The target is a cupin from Pseudomonadota, a member of a family known for its small β-barrel fold. The site is a patch of strands and loops where exposed backbone and a few hydrophobic side chains lie among acidic residues.

Target sequence: MSQTHIFPLASIKRIPRGSGIETTPLVTHFTAPDAKFTTGMSVYPKGLGAPLHKHNCDEQVTLLEGQGEVEVDGEITPLVKYDTTYIPAGKVHAFRNTGEEPMRILWIYASMKVTRTFEGSDEEVEHLSAKDLMGQNP

Starting antibody Fv: VH: EVQLVQSGAEVKKPGESLNISCKASGYNFAKNFAAWVRQLPGKGLEWMGIISILRSLTRYSPSFQGQVTISADKSISTAYLQWRSLKASDSAVYYCARGKTGITRLDLWGRGTLVTVSS VL: QSVLTQPPSVSGAPGQRVTISCAGSSSNSIGGSYVYWYQQLPGTAPKLLIYGNNKRASGVPDRFSGSKSGTSASLAITGLQAEDEADYYCQSSNSGPPRTVVFGTGTKVTVL

Here is the predicted structure of the unmutated complex.
């Protein structure tokens, strides 16, 4: 039987991703193993963003705070608060902070098992594993 | 028909202001981007900047930041490039171009506006 | 400063293949981004040829092809024709954020 889980933000351990980038996992296979999706938030300091990469599943990202941009298959689109981006599995993309304040995004993956493949590598790394670092490719 | 129609050639003196225009037709202007590109006589293309029409949000090349103002009027599907005080070095052809849903893919271009600034 | 370097000119006889290179000239001028190509016929506005490294814009003949390897990109024109005599520009984004756009220095193609 699936159970209801409540994730009070104050109780959630943040995960450093390199360069001051932090991730707050919410719904994951560790925290809600019966869920059919993975969710969390990430905060990017000024001037920082994710390296170009792709996922094994569909992704939705909503910008919650700050200003940003998204690159998908080479097309760059500025983002403002509450803009939502849908990224099909396999599309190469990156989100970047373009403002003066920290950028917070809410991400949703359409799978409990999420991988990332960084541009320039054939290696599929598990989401939030030790190899899944954002600060390595500034 | 899908096109960008730019305002006509201008002959100006240093210190004068100028506003040139780029009128779009045949597509949803507000859902796209409008870029401005300079070409000095005998030289290559220089990206000046771009506006997200829907958000009225501009992004400039560092070389042009503070030098010009890019704006748009959604109600008449028109983008603008403005100078407050022209210099002789601003003599060039200025192209507008559509950024198709983003800033990098410039898939539709105006014919250019020749600006001549002479003392 | 971001600079995309192209050869100033290339030439070929009708029917030949020519290639135009596009490369960043400094360590951070171009990196990990997509390349676009534009054609500018004499006295006319630029026209998009290639987007996303290697995809042809609508109406562009198969004899135009783009490629990218590492930090270098190339436009190839096969079956060179007199109407291909033009200036050609690569384009990419600068390092960011925020990303801005930069054009290459331009290459004049001459048909002999």
């Amino acid at each position: 039987m699936s159970q209801t889980h409540i994730f009070p933000l104050a109780s959630i351990k943040r995960i450093p991703r390199g360069s001051g980038i932090e991730t707050t996992p919410l719904v994951t296979h560790f925290t809600a193993p019966d869920a059919k999706f993975t969710t969390g938030m990430s905060v990017y300091p000024k001037g920082l963003g994710a390296p170009l990469h792709k996922h094994n599943c569909d992704e939705q990202v909503t910008l919650l705070e700050g200003q940003g941009e998204v690159e998908v298959d080479g097309e760059i689109t500025p983002l403002v608060k509450y803009d939502t981006t849908y990224i099909p599995a396999g599309k190469v993309h990156a989100f970047r902070n373009t403002g003066e304040e920290p950028m917070r995004i809410l991400w949703i993956y359409a799978s409990m098992k999420v991988t990332r493949t960084f541009e320039g590598s054939d290696e599929e790394v598990e989401h939030l594993s030790a190899k899944d670092l954002m600060g390595q490719n500034p | 028909e899908v096109q960008l129609v730019q305002s006509g050639a201008e002959v100006k003196k240093p210190g004068e202001s100028l506003n040139i225009s780029c009128k779009a037709s045949g597509y949803n202007f507000a859902k796209n981007f409008a870029a401005w590109v300079r070409q000095l006589p005998g030289k290559g293309l220089e990206w000046m900047g771009i506006i997200s029409i829907l958000r009225s949000l501009t992004r400039y090349s560092p070389s042009f930041q503070g030098q010009v103002t890019i704006s748009a009027d959604k109600s008449i599907s028109t983008a603008y490039l403005q100078w407050r005080s022209l210099k002789a070095s601003d003599s060039a052809v200025y192209y507008c171009a559509r950024g198709k849903t983003g800033i990098t893919r410039l898939d539709l271009w105006g014919r250019g506006t020749l600006v001549t600034v002479s003392s | 400063q971001s600079v995309l370097t192209q050869p100033p000119s290339v030439s070929g006889a009708p029917g030949q293949r020519v290639t135009i290179s596009c490369a960043g000239s400094s360590s951070n001028s171009i990196g990990g981004s997509y390349v676009y190509w534009y054609q500018q016929l004499p006295g006319t506005a630029p026209k998009l040829l290639i987007y996303g490294n290697n995809k042809r814009a609508s109406g562009v003949p198969d004899r135009f092809s783009g490629s990218k390897s590492g930090t270098s990109a190339s436009l190839a024109i096969t079956g060179l024709q007199a109407e291909d005599e033009a200036d050609y520009y690569c384009q990419s984004s600068n390092s960011g954020p925020p990303r801005t756009v930069v054009f290459g220095t331009g290459t004049k193609v001459t048909v002999l």

All structures and binding effects here come from building and evaluating computer models, not from measurement. H: and L: mark the antibody's heavy and light chains, unprefixed residues are the target's, and numbering is sequential along each chain.

Initially, CDR-H3 runs along Gly74 to Pro78, CDR-H2 pairs arginines with Glu69 and Asp83, CDR-L1 rests on Asp73 and Gly74, and CDR-L3 reaches Glu69 and Arg96. Each step is compared with the working design, the best so far.

Step 1. Should we expect H:R59T and H:R105N to leave binding intact, or change it?

Prediction: Change it, much for the worse. H:Arg59 in CDR-H2 forms a salt bridge with Glu69, while H:Arg105 in CDR-H3 lies against Glu75 and hydrogen-bonds to it through its backbone. The variant has no reliable placement. Removing two positive charges beside acids is a plausible cause.

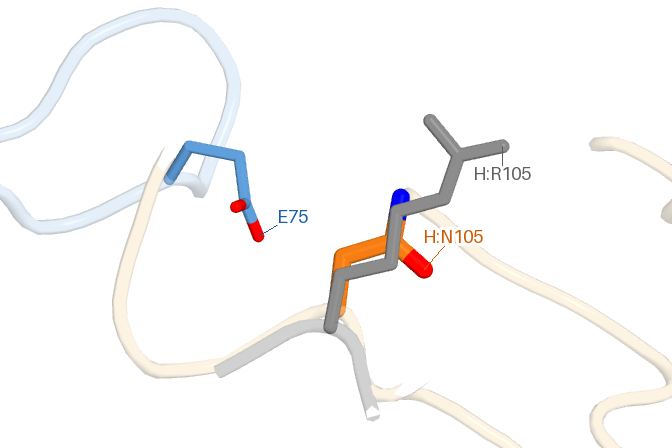
H:R105N beside Glu75, with the old side chain gray, the new one orange and the target blue. Only one of the repeated predictions is pictured each time, with dashes for its possible hydrogen bonds; a bond that most other predictions lack is treated as absent in the text.

Step 2. Any binding penalty from L:S29N, L:Y36K, L:A57P and L:S93T?

Prediction: None; it's a bonus, and all four enter the working design. In CDR-L1, L:Lys36 keeps the tyrosine's hydrogen bond to the Gly74 backbone. L:Asn29 and L:Pro57 make no lasting contact, L:Thr93 grazes Ip76 as serine does, and L:Pro97 loses touch with Asn97. Lysine may suit the acidic surroundings, but no single replacement can be credited.

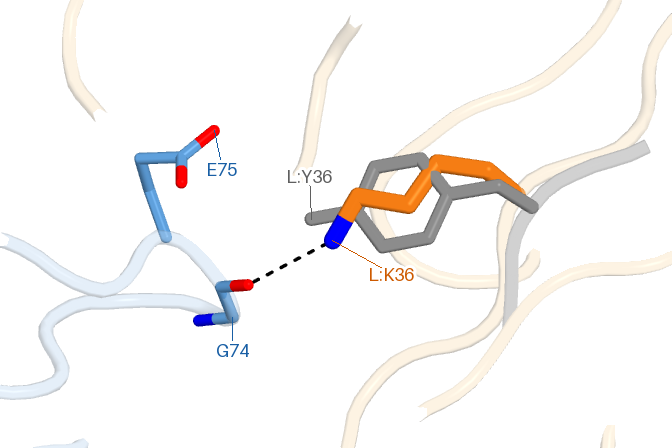
L:Y36K with Gly74 and Glu75.

Step 3. True or false: H:F33Y with L:R99D makes a weaker binder.

Prediction: True, far weaker. H:Phe33 in CDR-H1 sits against Pro78. L:Arg99 in CDR-L3 bonds to Glu69 through its backbone, pairs with Glu71, and lies across Glu69, Ile76 and the like-charged Arg96. No convincing complex emerges for the variant, perhaps because the two glutamates repel aspartate.

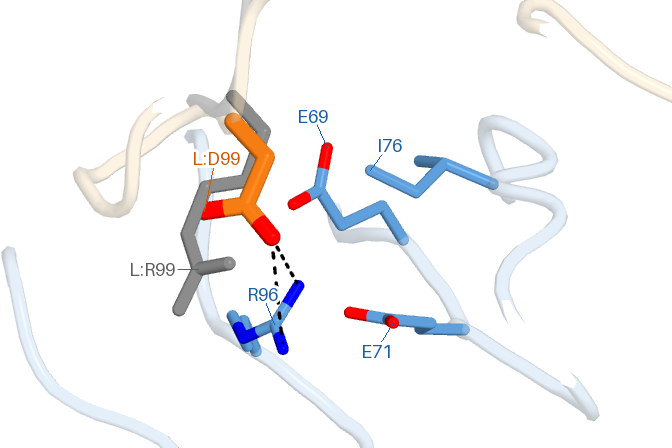
L:R99D with Glu69, Glu71, Ile76 and Arg96.

Step 4. With H:L57D and H:I103W, does the antibody become less sticky toward the target?

Prediction: Yes, much less sticky. H:Ile103 in CDR-H3 nestles against Ile76 and Pro78, and its backbone bonds to Glu75 and Ile76. H:Leu57 in CDR-H2 only brushes the target. The variant's position is uncertain; tryptophan may be too bulky, and aspartate may be unwelcome near an acidic surface.

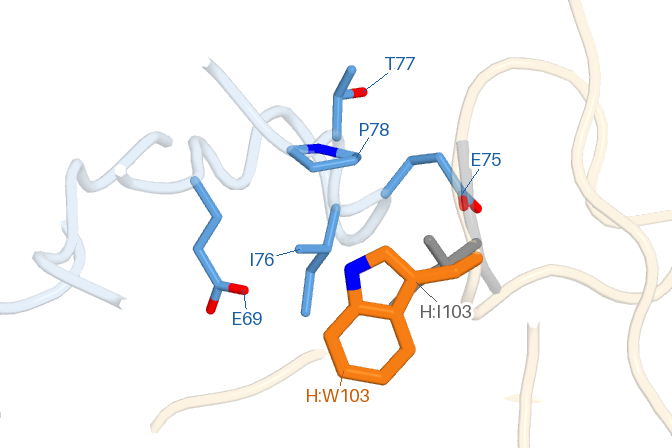
H:I103W with Glu69 and Glu75 to Pro78.

Step 5. Can L:T93N and L:G96S be regarded as beneficial for engaging the target?

Prediction: No, they are highly detrimental. In CDR-L3, L:Thr93 skims Ile76 and L:Gly96 skims Arg96, and neither replacement holds a contact. Such small losses don't explain so large a drop, though an altered loop shape might.

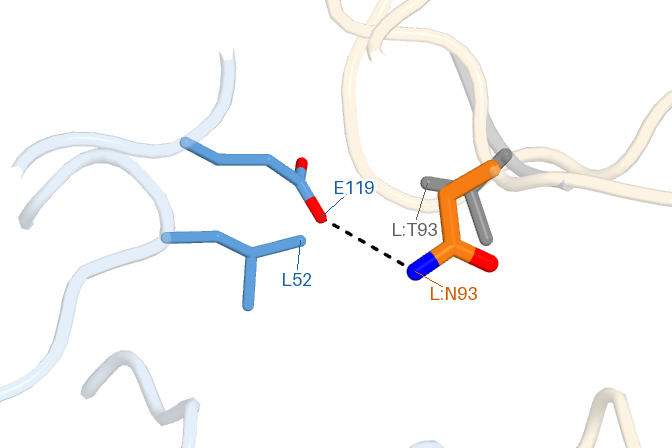
L:T93N with Leu52 and Glu119, the old binder overlaid on the new pose.

Step 6. Will L:P98K and L:R99E leave binding intact, or change it?

Prediction: Change it, sharply for the worse. The replacements remove a proline resting on Thr98 and the arginine paired with Glu71, and new contacts cannot be assigned with confidence. An acid again takes the place of L:Arg99, suggesting charge repulsion, although losing proline could also loosen the loop.

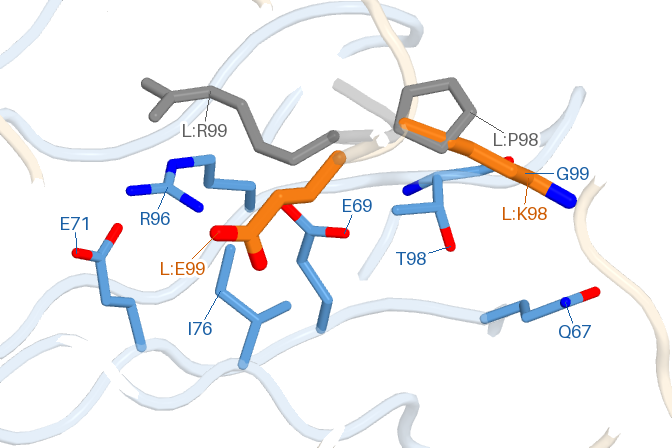
L:P98K and L:R99E overlaid on the earlier pose, with Glu69, Glu71, Arg96 and Thr98.

Step 7. Is there a binding penalty from H:R55N and L:R99D?

Prediction: Yes, a large one. H:Arg55 in CDR-H2 leans on Val80 and pairs with Asp83, so this step removes a salt-bridging arginine from each chain. The variant finds no dependable fit, consistent with poorer charge matching.

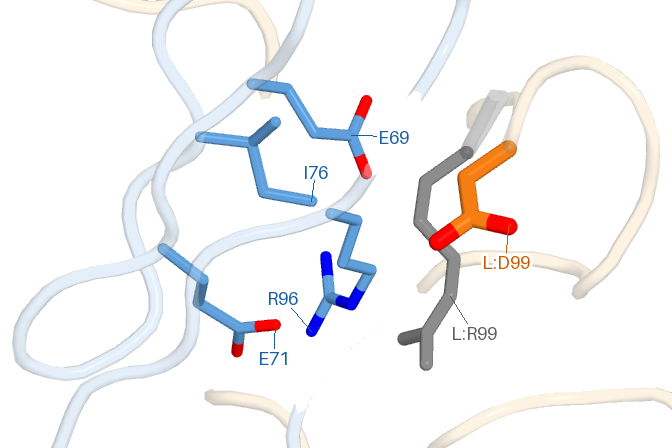
L:R99D overlaid on the earlier pose, with Glu69, Glu71, Ile76 and Arg96.

Step 8. True or false: H:I103F and L:S33N weaken binding.

Prediction: False; it barely shifts, and neither is kept. H:Phe103 preserves the packing against Ile76 and Pro78 and the backbone bond to Ile76, as befits another hydrophobic residue. Its bond to Glu75 disappears, while H:Arg105 gains a salt bridge there. In CDR-L1, L:Asn33 gives up only faint contacts with Leu52 and Glu71.

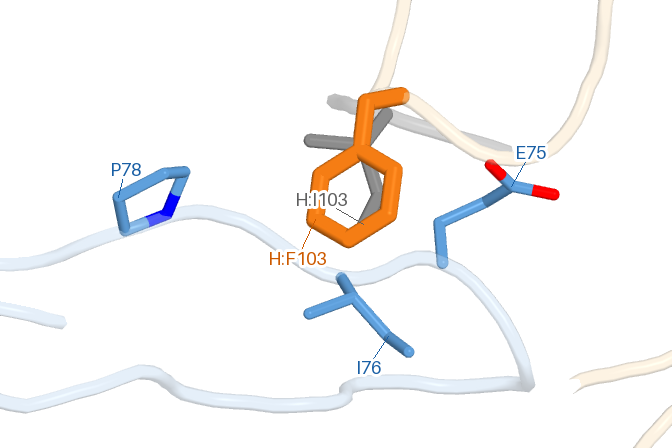
H:I103F with Glu75, Ile76 and Pro78.

Step 9. Does the antibody become less sticky with H:R55W, H:G102R, H:R105Y and L:G32K?

Prediction: Yes, far less sticky. The arginines facing Asp83 and Glu75 become aromatics, and two glycines that scarcely meet the target acquire long side chains. Crowding or the lost Asp83 salt bridge could be responsible, but there is no trustworthy complex to inspect.

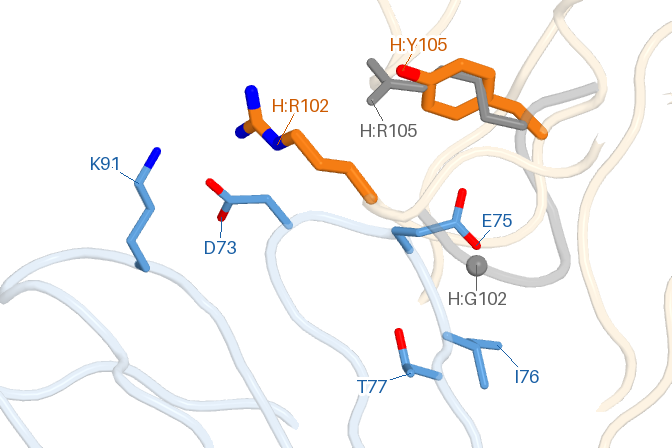
H:G102R and H:R105Y overlaid on the earlier pose, with Asp73, Glu75, Ile76 and Thr77.

Step 10. Can H:I103K and L:P97T be counted as beneficial?

Prediction: No, they are strongly detrimental. L:Thr97 in CDR-L3 keeps the proline's contacts with Gly47 and Arg96. H:Lys103 leaves Pro78 and pairs with Glu69, which H:Arg59 loses. Backbone bonds from CDR-H3 to Glu75 also vanish, though H:Arg105 and L:Lys36 gain salt bridges to it. New charge pairs apparently cannot offset the disturbed fit.

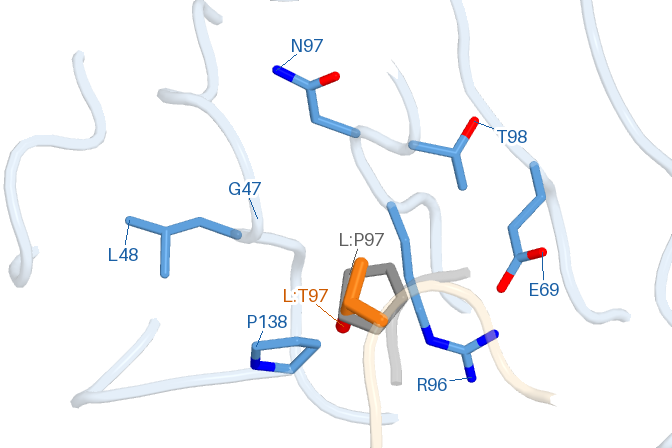
L:P97T with Gly47, Arg96 and neighboring target residues.

Step 11. Should we expect H:R105Q and L:Y34D to preserve binding, or change it?

Prediction: They leave it about intact, and the working design stays. H:Gln105 retains the backbone bond to Glu75, which needs no particular side chain. In CDR-L1, L:Asp34 still touches Gly74 but loses Asp73. Neither original side chain seems essential here.

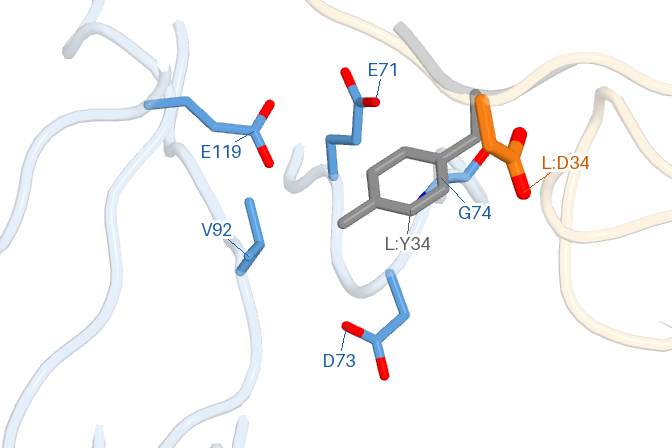
L:Y34D with Asp73, Gly74 and Val92.

Step 12. Any binding penalty from H:S52E and L:P97A?

Prediction: None; binding improves, and both are carried forward. In CDR-H2, H:Glu52 just reaches Pro78, where serine has no stable contact, and L:Ala97 stays against Gly47 and Arg96. H:Arg55 gains a hydrogen bond to the Pro78 backbone, while H:Ile103 loses Pro78 and L:Arg99 loses its Glu71 salt bridge. The new bond may help, but this mixed exchange doesn't clearly explain the gain.

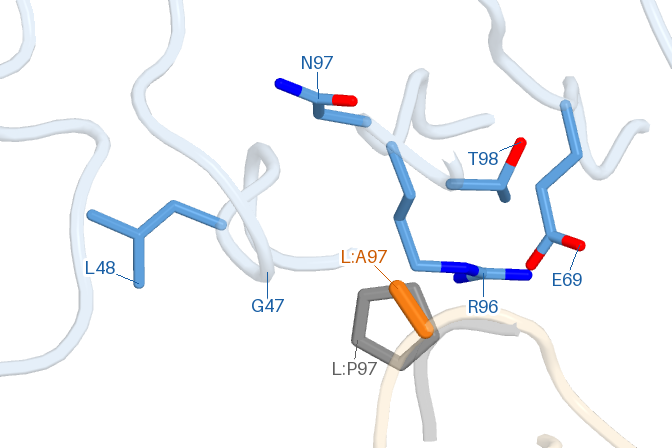
L:P97A with Gly47, Arg96, Asn97 and Thr98.

Step 13. True or false: H:L57Y, H:G102K, L:Y34H and L:P98K make a weaker binder.

Prediction: True, it becomes weaker. H:Tyr57 and H:Lys102 turn glancing contacts into packing against Pro78 and Glu75, respectively. L:His34 trades contact with Val92 for a bond to the Asp73 backbone, and L:Lys98 stays on Thr98. Meanwhile, CDR-H3 loses hydrogen bonds to Gly74 and Glu75 and gains one to Ile76, a rearrangement that may outweigh the added packing.

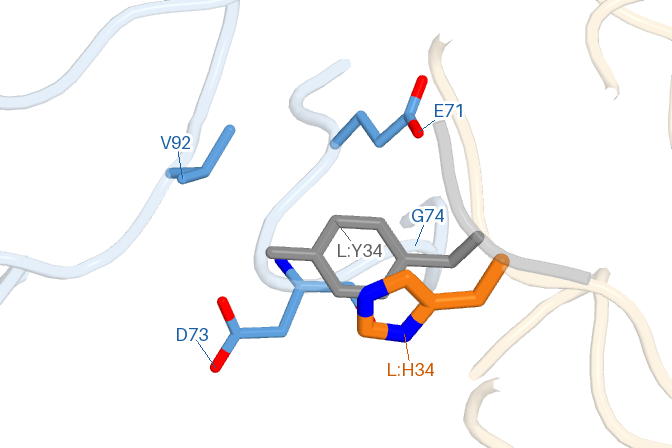
L:Y34H with Glu71, Asp73, Gly74 and Val92.

Step 14. With H:I103H and H:R105K, is the antibody less sticky?

Prediction: Yes, less sticky. H:Lys105 conserves both the charge and the backbone bond to Glu75. H:His103 holds Ile76 and reaches Pro78 but loses its Glu75 bond, and H:Arg55 slips off Val80. Polar histidine may be a poorer partner for the hydrophobic patch.

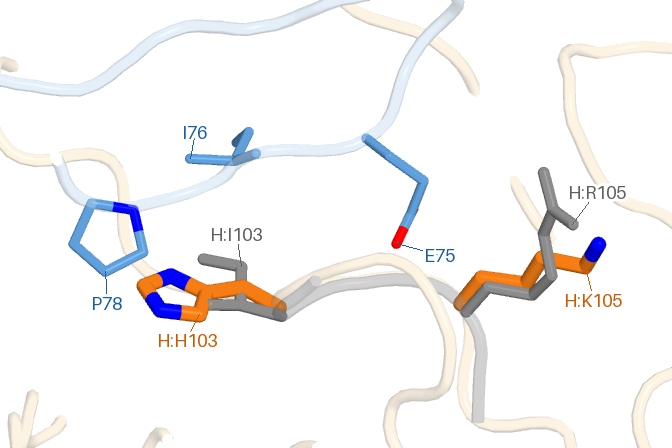
H:I103H and H:R105K with Glu75, Ile76 and Pro78.

Step 15. Can H:R55Y, H:L57F, H:T101H and L:Y34E be regarded as beneficial?

Prediction: No, they are severely detrimental. H:Tyr55 stays on Val80, but swaps the Asp83 salt bridge for a hydrogen bond and drops the bond to Pro78. H:Phe57 moves against Gln67, H:His101 keeps its backbone bond to Thr77, and L:Glu34 loses Asp73 and Val92. Since step 11 tolerates an acid in place of L:Tyr34, the missing arginine is the likelier suspect.

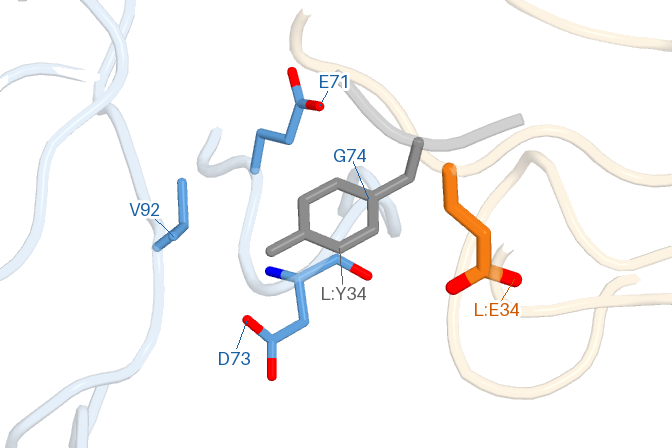
L:Y34E with Glu71, Asp73, Gly74 and Val92.

Step 16. Will H:T104N and L:S33V leave binding intact, or change it?

Prediction: Change it, for the better, and both are kept. In CDR-H3, H:Asn104 gives up threonine's bonds to Glu75 and bonds to the backbone of Ile76 as well as Gly74. H:Ile103 and H:Arg105 lose their backbone bonds to Glu75, but regain Pro78 packing and form a Glu75 salt bridge, respectively. L:Val33 remains peripheral, near Leu52 and Glu119. An amide may suit the exposed backbone, though the two replacements are not tested separately.

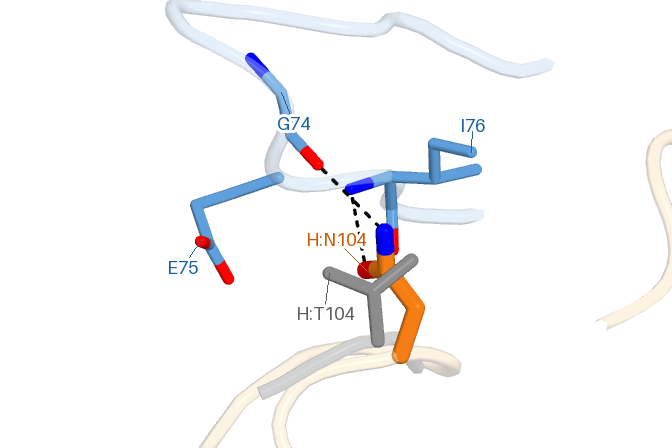
H:T104N with Gly74, Glu75 and Ile76.

This is the best design overall, predicted to bind far better than the start. It carries H:S52E, H:T104N, L:S29N, L:S33V, L:Y36K, L:A57P, L:S93T and L:P97A.

Final sequence: VH: EVQLVQSGAEVKKPGESLNISCKASGYNFAKNFAAWVRQLPGKGLEWMGIIEILRSLTRYSPSFQGQVTISADKSISTAYLQWRSLKASDSAVYYCARGKTGINRLDLWGRGTLVTVSS VL: QSVLTQPPSVSGAPGQRVTISCAGSSSNNIGGVYVKWYQQLPGTAPKLLIYGNNKRPSGVPDRFSGSKSGTSASLAITGLQAEDEADYYCQSTNSGAPRTVVFGTGTKVTVL

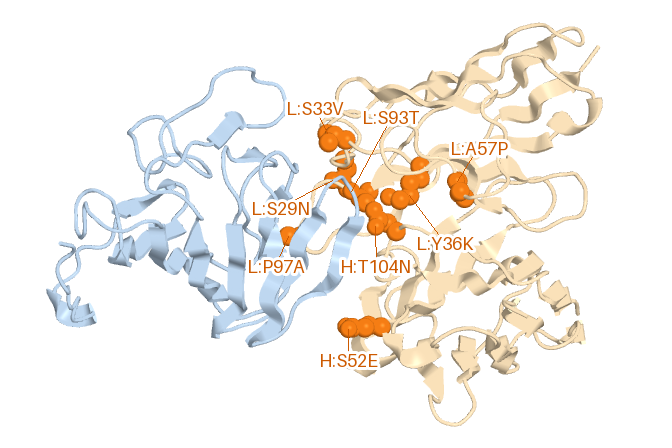
The final complex, with the target pale blue, the binder pale orange and the changed side chains as orange spheres.

The predictions favor a CDR-H3 that follows the backbone from Gly74 to Pro78, with a hydrophobic isoleucine or phenylalanine at H:103 and a hydrogen-bonding side chain such as asparagine at H:104. Around it, they favor positive charges facing acids: H:Arg55 at Asp83, H:Arg59 and L:Arg99 at Glu69, L:Lys36 and the more replaceable H:Arg105 at Glu75, and framework L:Lys68 at Glu119. Aromatic H:Phe33 and L:Tyr34 and compact L:Ala97 and L:Pro98 supply the surrounding packing.

Because the replacements come in groups, the warnings are inferences. The predictions disfavor acids at L:99, giving up H:Arg55 or H:Arg59, long basic side chains in place of H:Gly102, and polar or very bulky residues at H:103.